Mutating a minibinder against a bacterial spermine/spermidine acetyltransferase

An isoleucine on one strand of the target, a bacterial spermine/spermidine acetyltransferase, sat in the middle of the site, with acidic loops close by. The binder was an 86-residue miniprotein that laid several strands against this surface. All structures and binding effects described here were computed, and only experiments could confirm them.

Target sequence: MRPPGVHLREITDVNREAVRALRVRREQKQFVASVSRSLKQATQSPEANPWYRAVYLGDEPVGFVMLSWKPPAGPYEGRHFIWRLLVDKHHQRRGIGRETLTQIAALVRADGATELLTSYDPGDGEPWPFYQKFGFEPTGEIDDGEIVLRLTFPDE

Starting binder sequence: MILKIKLSNGDILEVKSKEKILPETDEKIRVYEAVYQSKKGIIYYVVFKEDGKGKYSLFIRSAKQTLYLDLDSLEEVIKIIDKVLN

Folding the sequences together gives this model.
Amino acid sequence: MRPPGVHLREITDVNREAVRALRVRREQKQFVASVSRSLKQATQSPEANPWYRAVYLGDEPVGFVMLSWKPPAGPYEGRHFIWRLLVDKHHQRRGIGRETLTQIAALVRADGATELLTSYDPGDGEPWPFYQKFGFEPTGEIDDGEIVLRLTFPDE
Amino acid sequence: MILKIKLSNGDILEVKSKEKILPETDEKIRVYEAVYQSKKGIIYYVVFKEDGKGKYSLFIRSAKQTLYLDLDSLEEVIKIIDKVLN
Repeated sequence: MRPPGVHLREITDVNREAVRALRVRREQKQFVASVSRSLKQATQSPEANPWYRAVYLGDEPVGFVMLSWKPPAGPYEGRHFIWRLLVDKHHQRRGIGRETLTQIAALVRADGATELLTSYDPGDGEPWPFYQKFGFEPTGEIDDGEIVLRLTFPDE
Repeated sequence: MILKIKLSNGDILEVKSKEKILPETDEKIRVYEAVYQSKKGIIYYVVFKEDGKGKYSLFIRSAKQTLYLDLDSLEEVIKIIDKVLN
């Protein structure tokens, strides 16, 4: 059973500024774009078919997740790719990222996928240990300097 | 752009590069990347980045080995790559 309180919400005019105020730690900025930058990138890249949600703990926004959701063309055509996953610096190390990823994987699997993709920018403080512990494995590909990862869903 | 690095073992490592804009700072860097399978079957992921000021960061990872280094020249980067992959 998932811990209570972590859930996804759409970003609307009501919560947009609170979600935009979320910040990762300074040393993490090299690995993940801010919410404001990610929303701008979503409007600039409709061909990537961006899909995003705010992450809430109770009534408090604590994170942001964005996927490329079965884009009609490009290197991830028809697949699900985690483009952004961030948790506010004041809420990290509380399992929020893992629970968010669990819920995303469930949604992607329910959409009929056999896998979930992402990539990470390698370096000191990189997010690889987080994805590795969740069960992601390298695919053997590098895309734009980022190591591509795959989570394979088990058969029933 | 493709950079070719000749390894001491005779292999040629083909390194792709392109300009990348960092996600939060909008700084431009040049990113170099290669995947290399050694004769023993070990797969190495090689990434190095140049910051426009001649400074490099080098990353090499295999199943059992991870290396991160900050280096002051492409020559030093190439020497380390050769040492690790060879």

Each step mutated the reference, meaning the best design so far, and was compared with it.

Step 1 changed binder Glu33 to Leu and Val35 to Ser, which on this prediction would make binding far weaker. Both strand 3 residues had rested against target Ile142, and Glu33 had hydrogen-bonded to the backbone of target Gly145. The mutant could not be placed reliably on the target. Losing a polar anchor and some nonpolar cover was a plausible cause, and the starting design remained the reference.

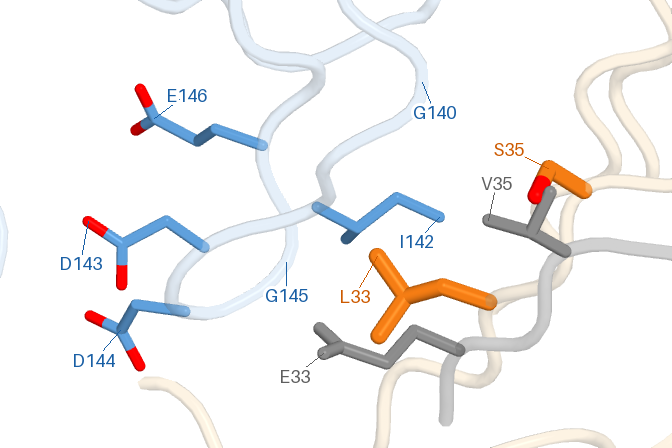
Glu33 to Leu and Val35 to Ser, with old side chains in gray, new ones in orange, and target residues including Ile142 and Gly145 in blue. Only one of the repeated predictions is pictured each time, with dashes for its possible hydrogen bonds; the text follows the consensus of the predictions, so the two can differ.

In step 2, after Val35 to Asn and Val47 to Ser, predicted binding was far worse than that of the reference. Both binder valines had touched target Ile142, and Val47, on strand 4, also met target Pro122 and Gly145. No dependable bound structure emerged, perhaps because small polar groups suit this nonpolar patch poorly. The pair was dropped.

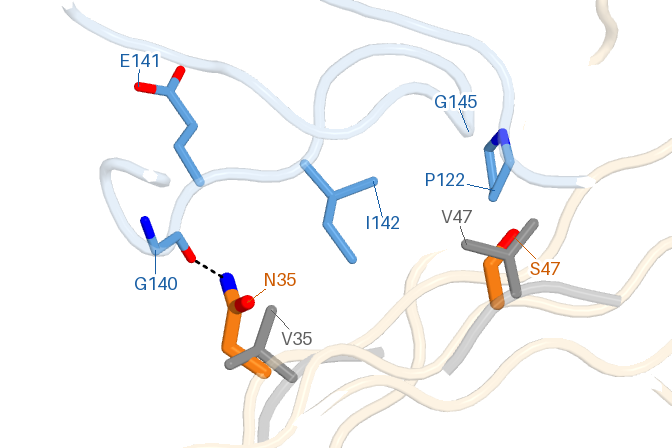
Val35 to Asn and Val47 to Ser beside target Pro122, Ile142 and Gly145.

In step 3, the computed effect of Glu33 to Gln was favorable. The glutamine kept the contact with target Ile142 and the hydrogen bond to Gly145, and added one to the Ile142 backbone. An amide can both donate and accept hydrogen bonds, and removing a negative charge probably helped beside target Asp143 and Asp144. This design became the reference.

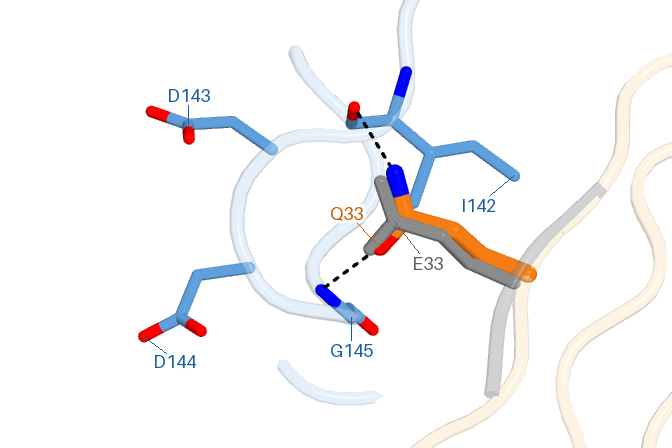
Glu33 to Gln beside target Ile142, Asp143, Asp144 and Gly145.

Introducing Gln33 to Leu and Tyr45 to Lys in step 4 was expected to lower binding sharply. Binder Tyr45, on strand 4, had covered target Gly140, Ile142 and Ile147 and hydrogen-bonded to the Gly140 backbone. Lysine offered a charge in place of that ring, and leucine could not replace the hydrogen bonds of Gln33. Either might explain why no reliable complex was obtained, and neither was kept.

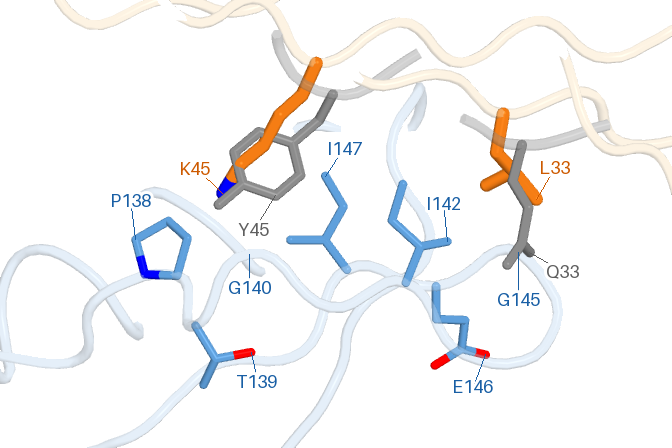
Gln33 to Leu and Tyr45 to Lys near target Gly140, Ile142, Gly145 and Ile147.

In step 5, introducing Glu24 to Gln and Phe59 to Leu decreased the binder's predicted affinity. Its loop residue 24 gave up hydrogen bonds to target Ser34 for one to the Gln30 backbone and broader contact nearby. On strand 5, Leu59 still touched target Pro122 but no longer Ile147, while binder Lys18 and Pro23 also lost packing. The new loop contacts apparently did not cover these losses, so the reference stood.

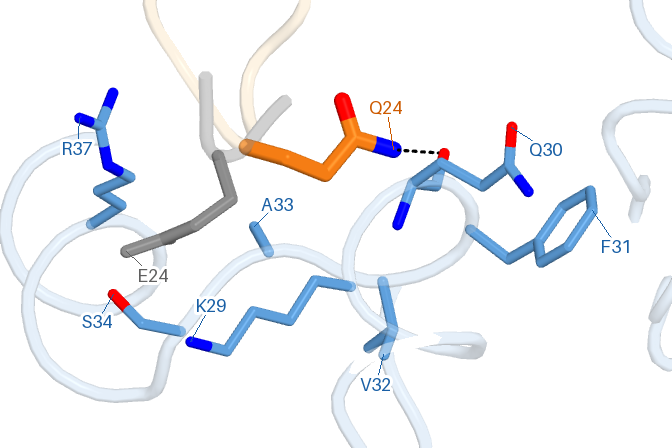
Glu24 to Gln near target Lys29, Gln30, Ser34 and Arg37.

Step 6 changed Lys18 to Ser and Val47 to Ile, which by the calculation would make binding stronger. On binder strand 2, Ser18 replaced a salt bridge to target Asp144 with a hydrogen bond. Val47 had touched target Pro122 and Ile142 in the reference, and the larger isoleucine also reached Gly145 and Ile147. Better filling of this patch was a reasonable explanation, although neither mutation was tested alone. Both were carried forward.

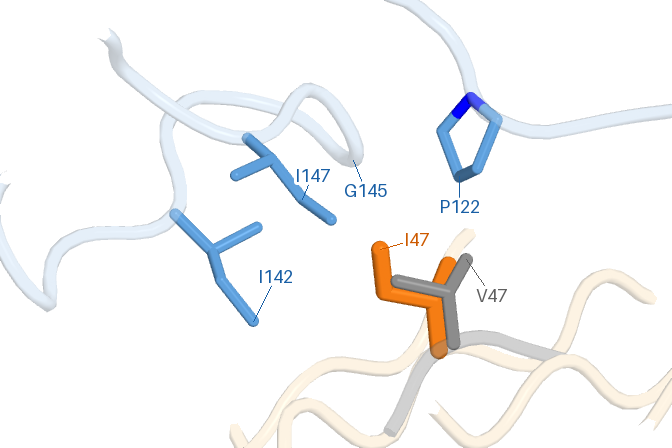
Val47 to Ile among target Pro122, Ile142, Gly145 and Ile147.

After Tyr45 to Leu and Tyr68 to Trp in step 7, modelled binding was worse than that of the reference. Leu45 kept both target isoleucines but lost Gly140. On binder strand 6, Tyr68 had hydrogen-bonded to target Glu126 and the Gly123 backbone, whereas tryptophan only leaned on Asp124. Nonpolar bulk seemed an incomplete substitute for the two tyrosines, and both were retained.

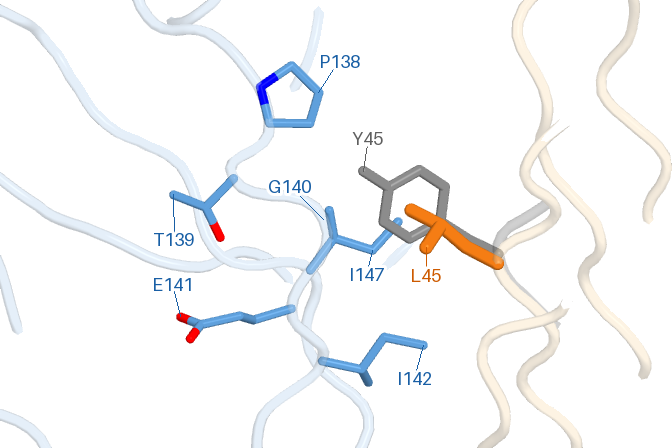
Tyr45 to Leu near target Pro138, Gly140, Ile142 and Ile147.

In step 8, the predicted effect of Lys20 to Pro was strongly detrimental. This strand 2 lysine had formed a salt bridge with target Glu146 and a hydrogen bond to the Asp144 backbone, while proline made no lasting contact. Proline lacks both the charge and the reach, and may also have distorted the strand. The mutation was rejected.

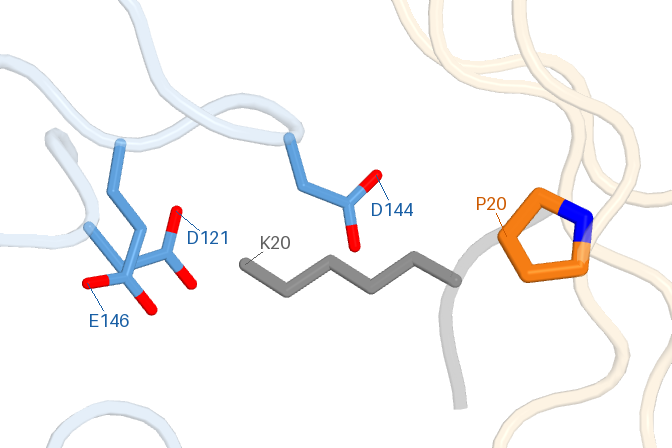
Lys20 to Pro near target Asp121, Asp144 and Glu146.

Introducing Ala34 to Tyr in step 9 was predicted to leave binding about intact. Either residue only grazed target Ile142. Side chains alternate faces along a strand, so binder position 34 probably pointed away from the surface used by positions 33 and 35. Alanine stayed.

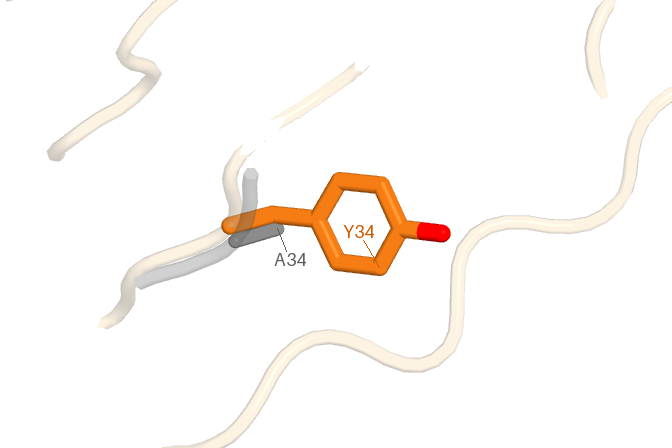
Ala34 to Tyr, with no target residue near enough to be drawn.

In step 10, introducing Lys20 to Arg and Gln33 to His decreased computed affinity. Arginine kept the hydrogen bond to target Asp144 but moved its salt bridge from Glu146 to Asp121. Histidine lay against target Ile142 and Gly145 without the backbone hydrogen bonds of glutamine, and binder Pro23 lost its backbone bond to target Arg37. Similar chemistry seemed not to preserve the geometry, and the reference was unchanged.

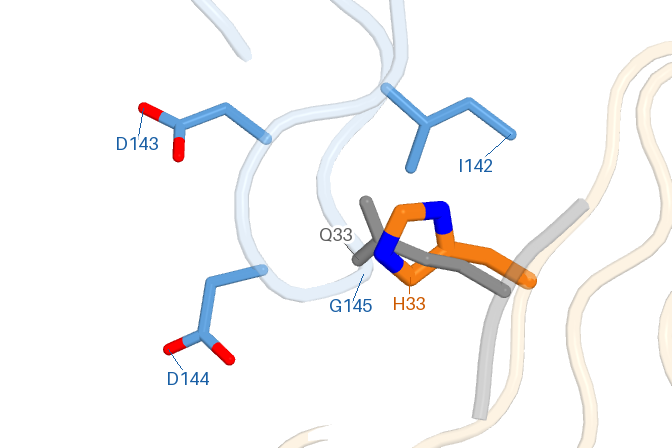
Gln33 to His beside target Ile142, Asp144 and Gly145.

Step 11 changed Ile21 to Tyr and Tyr45 to Ser, which on this prediction would make binding much weaker. Binder position 21, on strand 2, had no persistent target contact before or after. Ser45 lost target Gly140 and Ile147 and scarcely reached Ile142, and the salt bridge from binder Asp26 to target Arg37 also disappeared. The missing ring was the likelier cause, though not isolated, and both mutations were discarded.

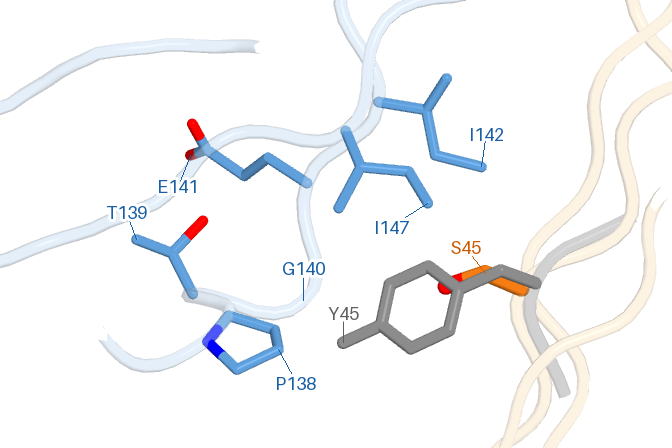
Tyr45 to Ser near target Gly140, Ile142 and Ile147.

After Tyr68 to Phe in step 12, predicted binding was about on par with the reference. Removing the hydroxyl ended the hydrogen bonds to target Gly123 and Glu126, and the ring held no stable contact. The contacts did not explain why this cost so little, though exposed hydrogen bonds often gain little over bonds to water. The reference kept its tyrosine.

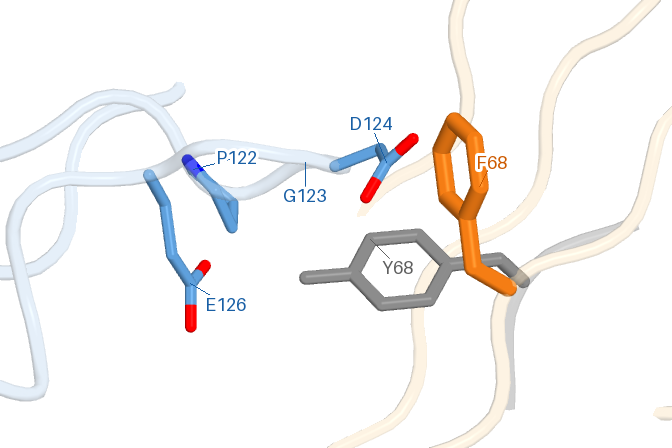
Tyr68 to Phe beside target Pro122, Gly123, Asp124 and Glu126.

In step 13, the modelled effect of Asp26 to Gln and Arg61 to Met was severely detrimental. On binder strand 3, position 26 lost its salt bridge to target Arg37. On strand 5, position 61 traded a salt bridge with target Glu126 and a hydrogen bond to Tyr120 for packing against Pro138 and Ile147. Nonpolar contact apparently could not make up for the lost charge pairs, and the mutations were set aside.

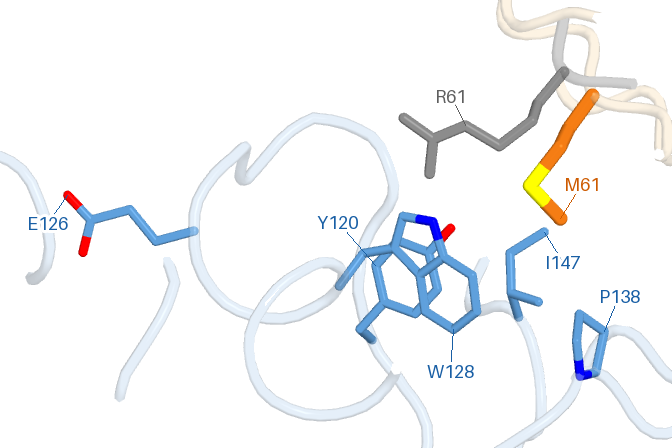
Arg61 to Met among target Tyr120, Glu126, Trp128, Pro138 and Ile147.

Introducing Glu24 to Asp and Gln33 to Tyr in step 14 was expected to leave binding roughly intact. The shorter Asp24 still touched target Lys29 but lost the Ser34 backbone. Tyr33 exchanged hydrogen bonds for packing along target Ile142, Asp144 and Gly145, and binder Leu22 gained a backbone bond to target Arg37. Gains and losses may have cancelled, and the reference stood.

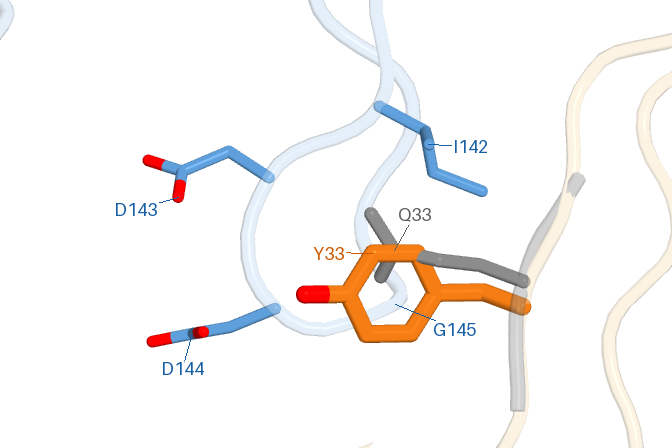
Gln33 to Tyr beside target Ile142, Asp144 and Gly145.

In step 15, introducing Phe59 to Ala and Tyr68 to Phe increased predicted affinity. Ala59 kept target Pro122 but lost Ile147, while Phe68 now lay along Pro122, Gly123, Asp124 and Glu126. Binder Tyr45 gained contact with target Pro138, and binder Arg61 with target Trp128. Since Phe68 alone had been neutral, shrinking its neighbor may have let the ring settle against the loop. Alanine was never tried alone, and the pair entered the reference together.

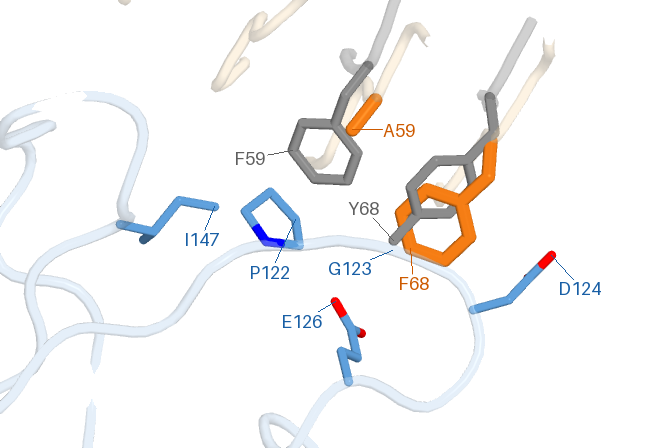
Phe59 to Ala and Tyr68 to Phe near target Pro122, Gly123, Asp124, Glu126 and Ile147.

Step 16 changed Val46 to Ala and Phe68 to Leu, which as modelled would make binding far weaker. Binder position 46, on strand 4, hardly met target Ile142 in either form. Leu68 retained only target Gly123, and binder Arg61 lost its salt bridge to target Glu126. A flat ring probably suited this loop better, although Ala46 might also have loosened the binder's fold. Neither was adopted.

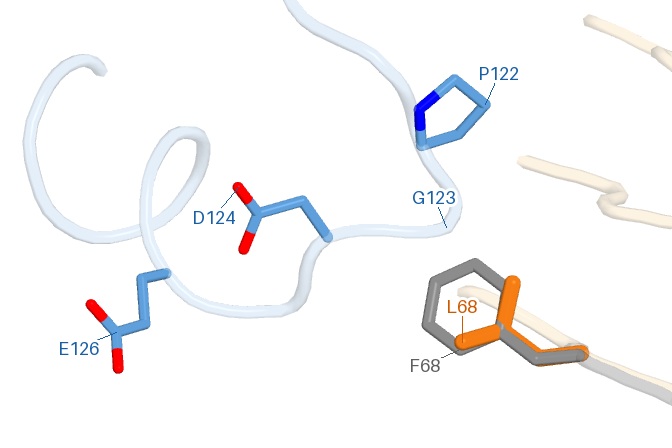
Phe68 to Leu beside target Pro122, Gly123, Asp124 and Glu126.

The best design overall came from step 15 and carried Lys18 to Ser, Glu33 to Gln, Val47 to Ile, Phe59 to Ala and Tyr68 to Phe. It was predicted to bind far better than the start, with a confidently modelled interface.

Final binder sequence: MILKIKLSNGDILEVKSSEKILPETDEKIRVYQAVYQSKKGIIYYVIFKEDGKGKYSLAIRSAKQTLFLDLDSLEEVIKIIDKVLN

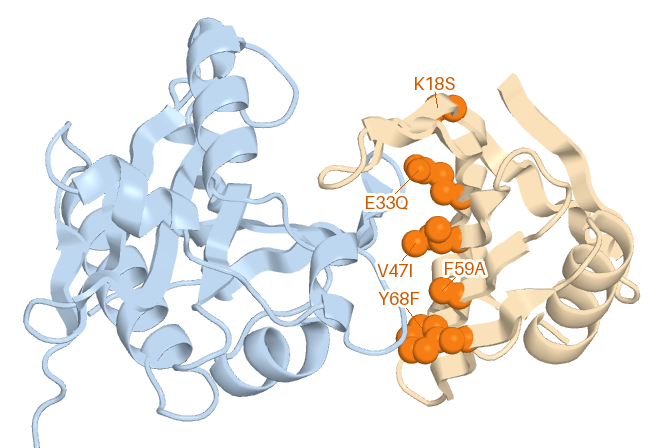
The final complex, with the target in pale blue, the binder in pale orange and side chains that differ from the start as orange spheres.

The predictions favored a nonpolar center, with binder Val35, Tyr45 and Ile47 covering target Ile142 and the adjoining Pro122 and Ile147. At binder position 33 they preferred a neutral amide that bonded to the target backbone, though tyrosine was tolerated alongside Asp24. Along the target loop from Pro122 to Glu126, they favored a phenyl ring at binder position 68 paired with a small residue at 59.

Around this center, the favored designs kept complementary charges, with binder Lys20, Lys49 and Arg61 facing target Glu146, Asp121 and Glu126, and binder Asp26 facing target Arg37. Lys49 was never varied. The changes to avoid, mostly judged from paired mutations, were polar residues at binder positions 35 and 47, loss of the ring at 45 or 68, leucine at 33, proline at 20, and joint removal of the charges at 26 and 61.